Fitting a helical minibinder to Helicobacter pylori jhp_0960

A binder for this site on the UPF0150 protein jhp_0960, from Helicobacter pylori, has to cover nonpolar patches that lie among acidic side chains and exposed backbone. Burying the nonpolar parts is generally favorable, but polar groups that lose their water need new partners. Here a 90-residue minibinder meets that surface mainly through its second and fourth helices. All structures and binding outcomes below come from computed predictions of the interface, not from measurements.

Target sequence: MLINAVIEKDENGYFAFVPFLKGCVSQGKSYEEALRNIKEAIELYLGDLEADELAFLSKKNSVIAPIEIAFA

Starting binder sequence: SESLIALAKILREAVKTTNADDFQGAQKLLLKVLLKLRRGVRRGTATQEEKAFVQEVFEEAFEKLKDKLDDPQRRVVEVYVEEVRAVAAQ

Folding the sequences together gives this model.
């Protein structure tokens, strides 16, 4: 099962969230730490779901598409 | 249940020694308590006392940590507090 995460960088570190999983967030002082931490958060989140919830979630199709915009 | 309250008390203790250099343990506990509360609400087994206690622990955690954490860490706690508020209101 593949889950899309978004990792945002700022001056103070990295914030990660999963658009598909409400409230599934993490952080890290590096990209690799944030990636490791969001994976752990996803695993805990999914491990708490009941079988029917997990089945419903796995039937959803979602992508994060990069959209190029000419914006000043 | 007793395990939800017990876990929330462990979280409360962990917050006392949490800072920007040692945050991951508290983050993991925050998430575990949130998910356990959410499961209890979903199953109809979470009492009003349990909901209120967990919300109190999360609100306290944010107040104690907000000035000790970096921006991404604080944002994580804010998200978890908002989720607990929403779950406890149900």
């Amino acid at each position: 099962m593949l889950i899309n995460a978004v990792i945002e960088k700022d001056e103070n570190g990295y914030f990660a969230f999963v658009p598909f999983l409400k409230g599934c967030v993490s952080q890290g002082k590096s990209y690799e730490e944030a990636l490791r931490n969001i994976k752990e958060a996803i695993e805990l989140y999914l491990g708490d779901l009941e079988a029917d919830e997990l089945a419903f979630l796995s039937k959803k199709n979602s992508v994060i598409a990069p959209i190029e915009i000419a914006f000043a | 249940s007793e395990s939800l309250i017990a876990l929330a008390k462990i979280l409360r203790e962990a917050v006392k020694t949490t800072n920007a250099d040692d945050f991951q343990g508290a983050q993991k506990l925050l998430l575990k308590v949130l998910l356990k509360l959410r499961r209890g609400v979903r199953r109809g087994t979470a009492t009003q006392e349990e909901k209120a206690f967990v919300q109190e622990v999360f609100e306290e955690a944010f107040e104690k940590l907000k000035d000790k954490l970096d921006d991404p860490q604080r944002r994580v706690v804010e998200v978890y507090v908002e989720e607990v508020r929403a779950v406890a209101a149900q």

Each round makes one or more replacements in the working design, the best binder so far, and is compared with it. Replaced positions always belong to the binder.

Round 1 tries V to L at position 76, in helix 4, where valine rests against the target's strand residues F15, V25, S26 and Q27. Predicted affinity decreases, so valine stays. Leucine keeps the other contacts but loses F15, and its longer side chain may fit this space poorly.

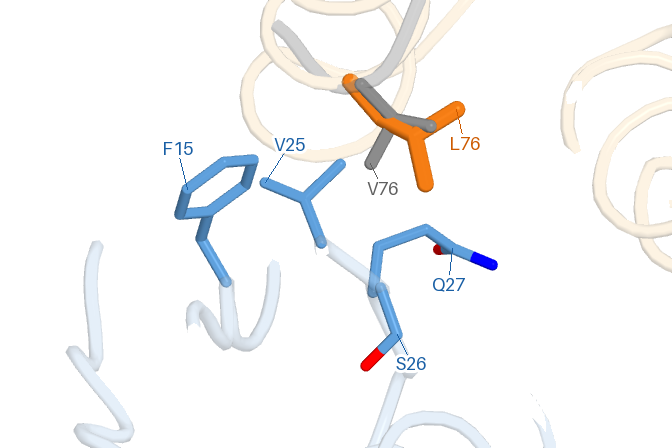
V to L at position 76 beside target F15, V25, S26 and Q27, with the old side chain gray, the new one orange and target residues blue. The close-ups each come from a single predicted structure, whose polar contacts are dashed; a bond that most other predictions lack is treated as absent in the text.

Round 2 replaces the same valine on the same strands, with V to S at position 76. The modelled interface is about as good as before, and valine is retained. Serine only grazes that patch, which suggests that leucine's trouble is its bulk or shape more than the missing F15 contact.

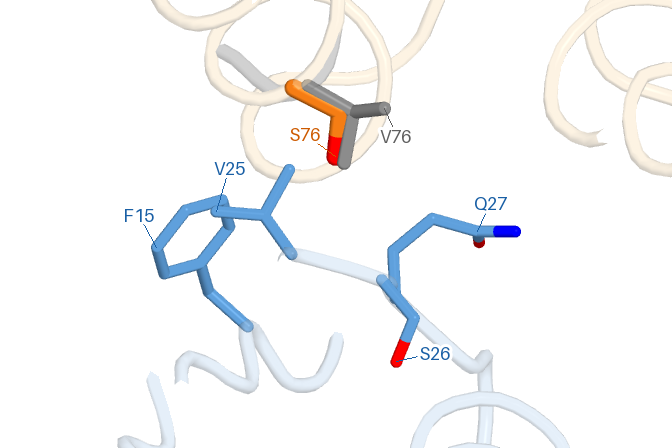
V to S at position 76, with target F15, V25, S26 and Q27.

Round 3 makes Q to R at position 24, in helix 2, where glutamine hydrogen bonds to target Q27 and N37. Predicted affinity holds level, and the replacement is set aside. Arginine keeps N37, loses Q27 and forms a salt bridge with target E40, apparently an even trade.

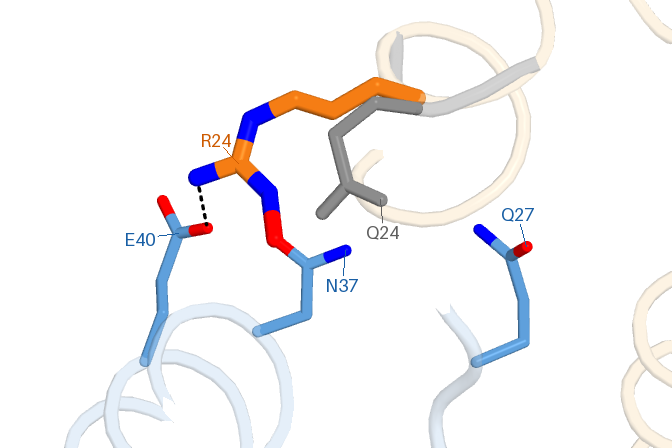
Q to R at position 24, with target Q27, N37 and E40.

Round 4 combines P to L at position 72 with R to I at position 75, both in helix 4. Proline lies against target N12, G13, Y14 and F15, while arginine touches F15 and pairs with target E8. The variant is a far poorer predicted binder and is dropped. Leucine keeps proline's contacts and adds target Q27, while isoleucine retains F15 without the salt bridge. The lost charge pair or the loss of proline's rigid ring could be responsible, and this round cannot separate them.

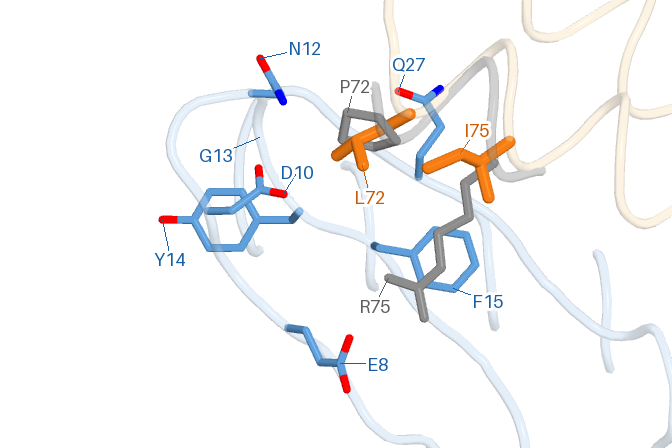
P to L at position 72 and R to I at position 75, with target E8, N12, Y14 and F15.

Round 5 pairs D to L at position 70 with D to S at position 71, where a loop enters helix 4. The first aspartate forms a salt bridge with target K29. The second hydrogen bonds to target N12 and sits near target D10. The modelled interface improves slightly, and both replacements enter the working design. Leucine gives up K29 to lean on N12, and serine hydrogen bonds to D10 and N12. Relief of repulsion near D10 is a plausible reason, though neither replacement is tested alone.

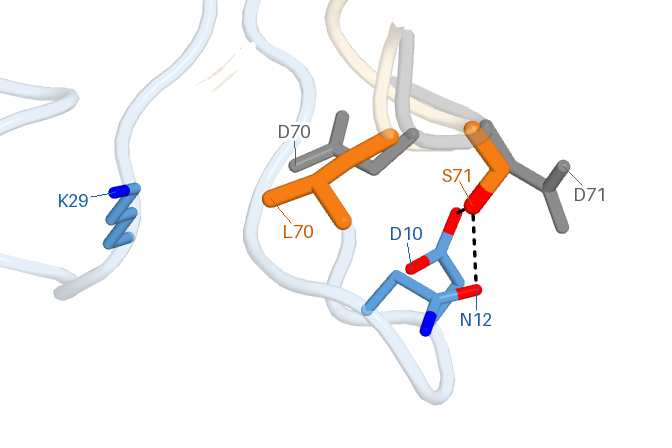
D to L at position 70 and D to S at position 71, with target D10, N12 and K29.

Round 6 alters helix 2 with F to S at position 23 and R to E at position 42. Phenylalanine contacts target Q27, and arginine forms salt bridges with target E50 and E53. By the model, this variant is less likely to bind, so neither replacement is kept. Serine hardly reaches Q27, and glutamate puts a negative charge near E53. Lost packing and charge repulsion may both contribute.

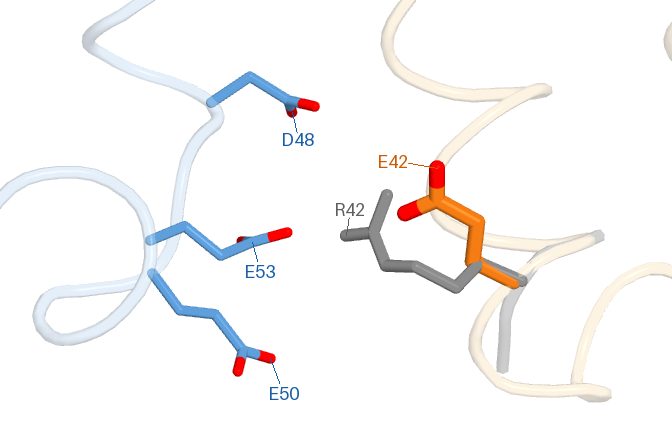
R to E at position 42, with target D48, E50 and E53.

Round 7 repeats Q to R at position 24 in the updated working design, where glutamine hydrogen bonds to target N37 and E40. Predicted affinity is essentially unchanged, and glutamine remains. Arginine holds N37 and makes a salt bridge to E40, which seems to be worth no more than the neutral hydrogen bond.

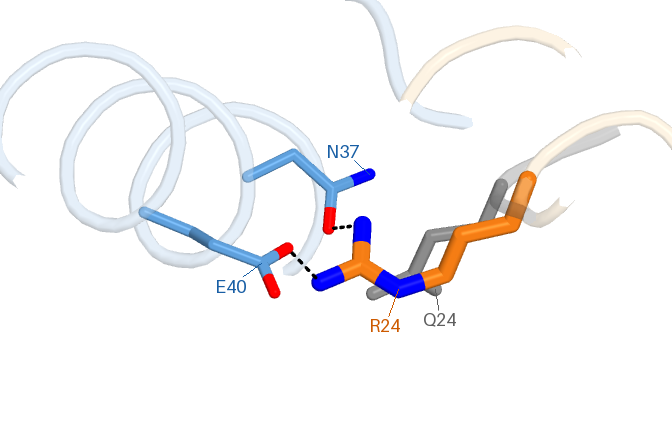
Q to R at position 24, with target N37 and E40.

Round 8 joins Q to R at position 24 with P to T at position 72. Glutamine bonds to target N37 and E40, and proline nestles against target D10 and the stretch from N12 to F15. The modelled interface deteriorates, and the pair is discarded. Arginine again bridges to E40, while threonine loses D10 and N12. Since the arginine alone is neutral, threonine is the likely cause, perhaps because its branched shape suits this turn of the target poorly.

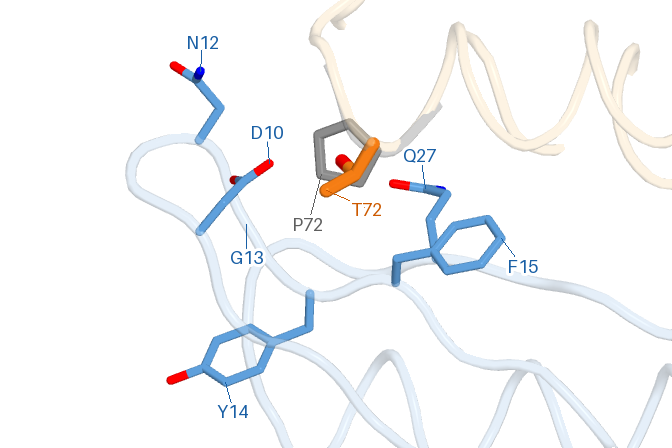
P to T at position 72, with target D10, N12, G13, Y14 and F15.

Round 9 tests P to N at position 72, removing the same proline from that turn. The variant is about equally likely to bind, by the model, and proline stays. Asparagine contacts target G13, Y14 and Q27, hydrogen bonds to the backbone of target Y14 and G28, and bonds to D10 through its own backbone. These polar links may make up for the ring's packing.

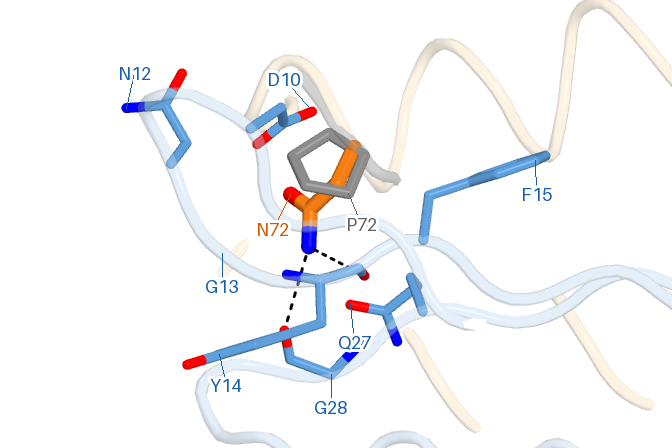
P to N at position 72, with target D10, G13, Y14, Q27 and G28.

Round 10 brings R to H at position 43, in helix 2, and V to H at position 79, in helix 4. Arginine pairs with target E50, and valine touches target V25. The result is a poorer predicted binder and is not carried forward. H43 offers E50 a hydrogen bond in place of the salt bridge, and H79 still touches V25. Weaker charge attraction or a polar ring on a nonpolar patch could each explain the decline.

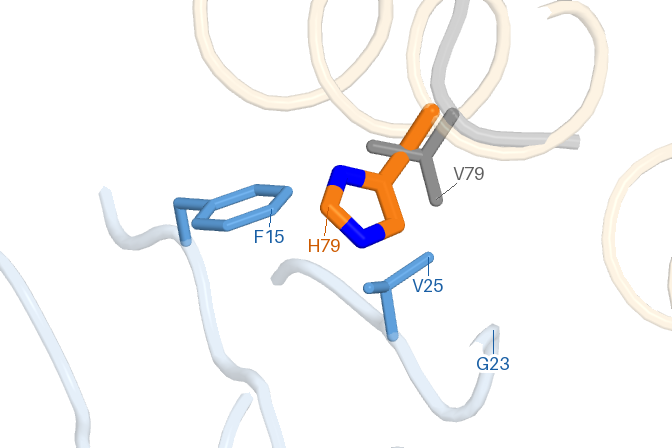
V to H at position 79, with target F15, G23 and V25.

Round 11 makes R to K at position 42, where arginine bridges to target E50 and E53. Predicted affinity scarcely moves, leaving arginine in place. Lysine pairs only with E53, which the binder's R39 now also reaches. Keeping a positive charge may be enough here.

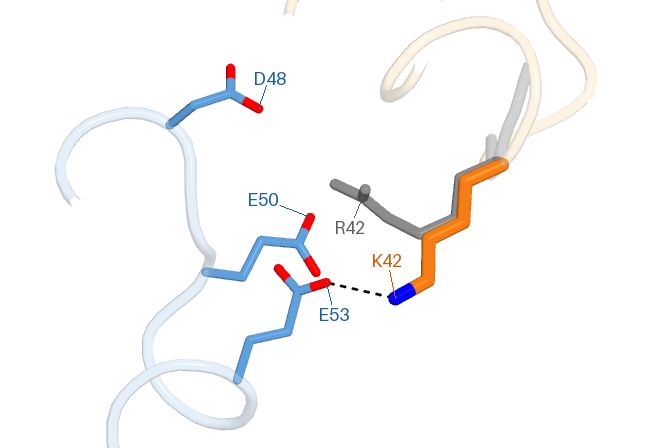
R to K at position 42, with target D48, E50 and E53.

Round 12 combines Q to L at position 27, in helix 2, with P to T at position 72. The glutamine lies against target S26, and the proline against target D10 and N12 through F15. Predicted affinity decreases sharply, and both replacements are dropped. Leucine makes little contact with S26, and threonine keeps only G13 and Y14. The fall exceeds that of round 8, hinting that leucine adds a cost, though it is not tested alone.

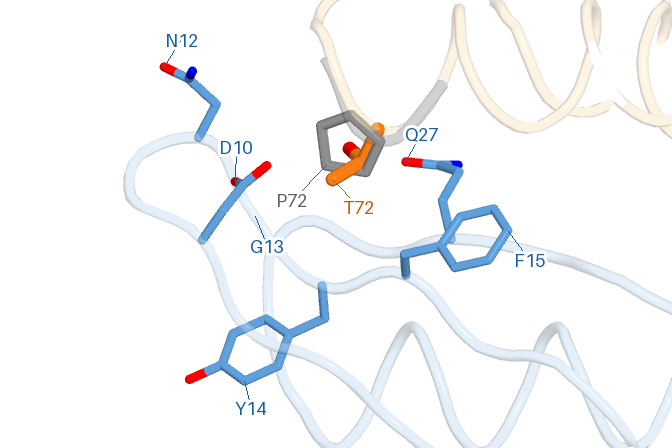
P to T at position 72, with target D10, N12, G13, Y14 and F15.

Round 13 tries Y to L at position 80, in helix 4. Tyrosine sits against target V25 and hydrogen bonds to its backbone. This variant is a better predicted binder and becomes the working design. Leucine gives up the hydrogen bond but touches both G23 and V25 on the target. A smaller nonpolar side chain probably fits this patch more comfortably, although the binder's R38 and R42 also gain salt bridges.

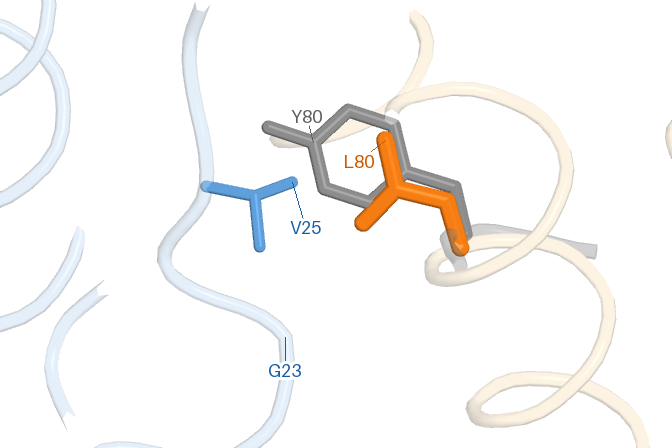
Y to L at position 80, with target G23 and V25.

Round 14 makes L to M at position 35, in helix 2, where leucine meets Y45 and D48 on a target helix. The modelled interface is no better or worse overall, so leucine remains. Methionine touches the same residues, as might be expected of a nonpolar side chain of similar size.

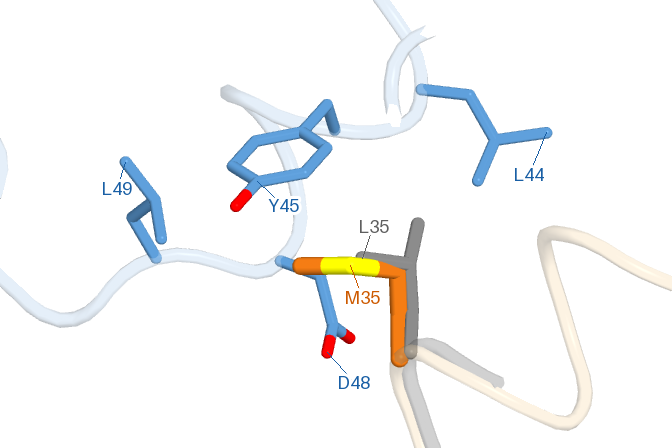
L to M at position 35, with target L44, Y45, D48 and L49.

Round 15 tests D to Y at position 21, a loop residue that forms a salt bridge with target K29. Predicted affinity stays about the same, and aspartate is kept. Tyrosine finds no lasting contact with the target, so that salt bridge appears to contribute little.

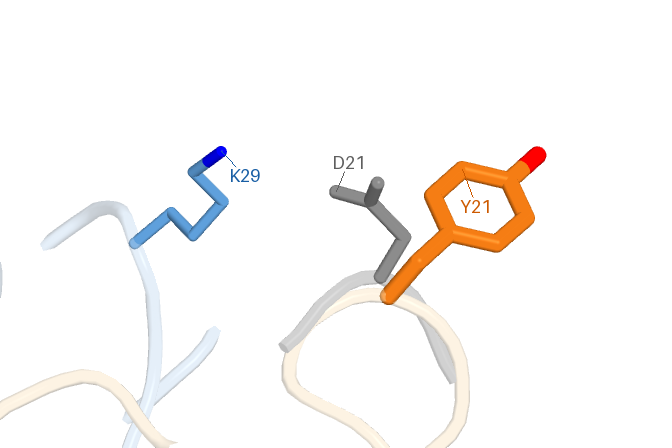
D to Y at position 21, with target K29.

Round 16 introduces R to Y at position 75, where arginine pairs with target E8 and lies against target F15. The model makes this variant less likely to bind, and arginine stays. Tyrosine preserves the F15 contact but cannot form the salt bridge. Isoleucine loses the same bridge in round 4, supporting the idea that this charge pair matters.

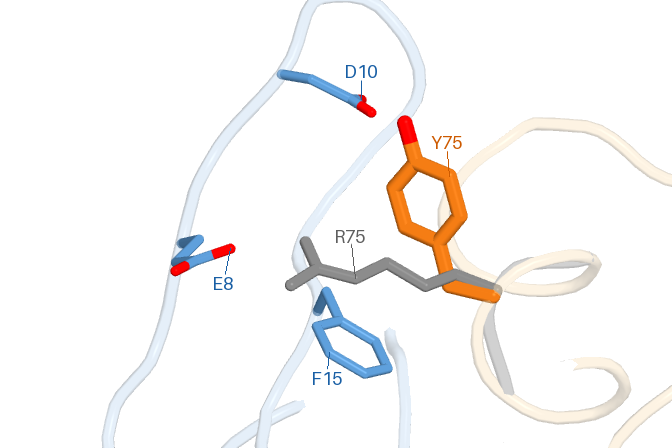
R to Y at position 75, with target E8, D10 and F15.

Round 17 tries L to N at position 35, again replacing the leucine that touches target Y45 and D48. The variant is a comparable predicted binder and is not adopted. Asparagine loses Y45, keeps D48 and hydrogen bonds to the backbone of target L44. The position seems to accept either nonpolar packing or a polar substitute.

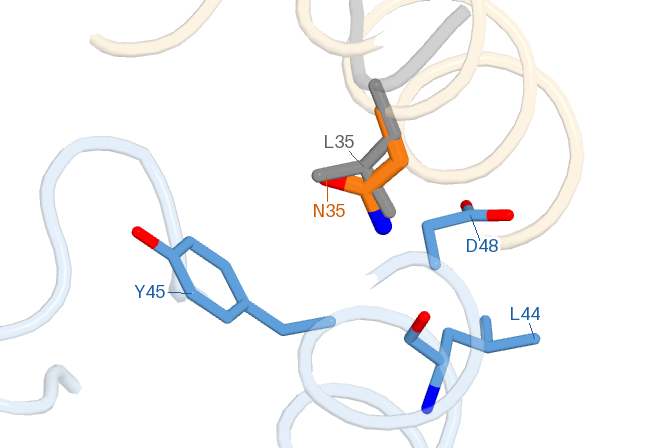
L to N at position 35, with target L44, Y45 and D48.

Round 18 makes R to Y at position 39, in helix 2. Arginine lies along target D48, forming a salt bridge with its side chain and a hydrogen bond with its backbone. The modelled interface deteriorates, so arginine is retained. Tyrosine only brushes target D48 and E50, and a neutral ring is probably a weak match for this acidic patch.

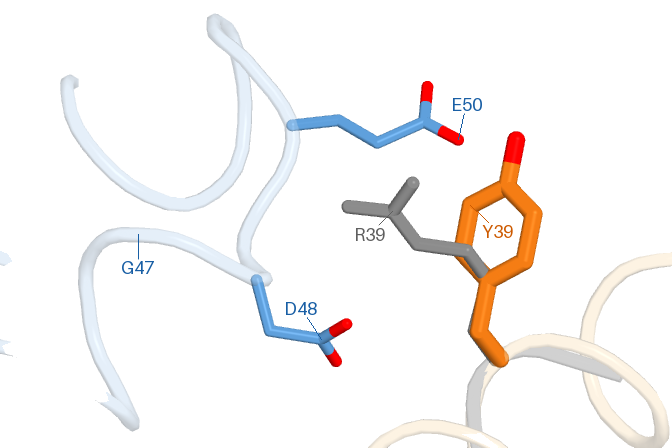
R to Y at position 39, with target G47, D48 and E50.

Round 19 tests L to F at position 34, in helix 2, where leucine has only glancing contact with target G23. Predicted affinity increases slightly, and phenylalanine joins the working design. The ring is just within reach of target K22, G23 and Y45, and the binder's Q27 gains a hydrogen bond to the backbone of target Q27. The ring may fill spare space, but such light contacts do not clearly explain the gain.

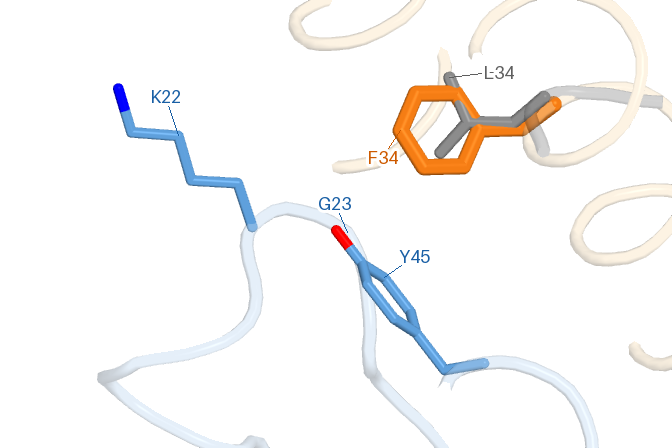
L to F at position 34, with target K22, G23 and Y45.

The best design overall carries L to F at position 34, D to L at position 70, D to S at position 71 and Y to L at position 80. It is a far better predicted binder than the start, and its interface is modelled with confidence.

Final binder sequence: SESLIALAKILREAVKTTNADDFQGAQKLLLKVFLKLRRGVRRGTATQEEKAFVQEVFEEAFEKLKDKLLSPQRRVVEVLVEEVRAVAAQ

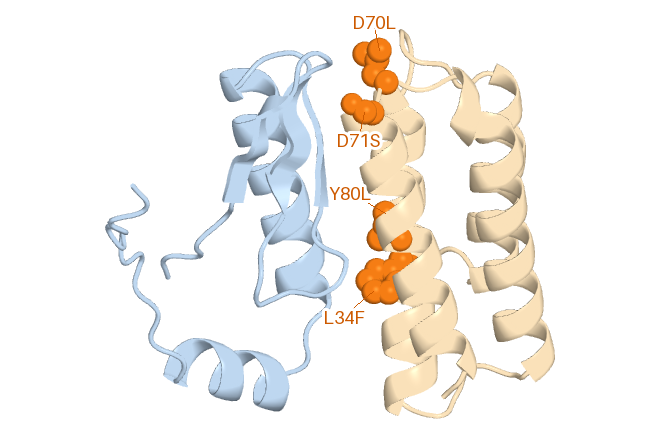
The final complex, with the target pale blue, the binder pale orange and side chains that differ from the start as orange spheres.

The predictions favor positive charge facing the target's acids. The clearest cases are binder R75 against target E8 and binder R39 against target D48, where tyrosine serves less well. Binder R38, R42 and R43 extend this pairing across target E50, D52 and E53, and lysine can stand in at position 42. Near target D10 and N12, the uncharged binder pair L70 and S71 is slightly preferred to two aspartates.

Against the target's strands, the predictions favor compact side chains: leucine at binder position 80, valine or serine at 76, and proline or asparagine at 72. In helix 2, phenylalanine is slightly favored at 34, while Q27 supplies hydrogen bonds and the untested L31 covers target A41 and L44. Positions 21, 24 and 35 tolerate the alternatives tried.

The model argues against removing the charge at 39 or 75, against leucine at 76 and probably against threonine at 72. On the weaker evidence of paired replacements, it also disfavors an acid at 42, leucine at 27 or 72, serine at 23 and histidine at 43 or 79.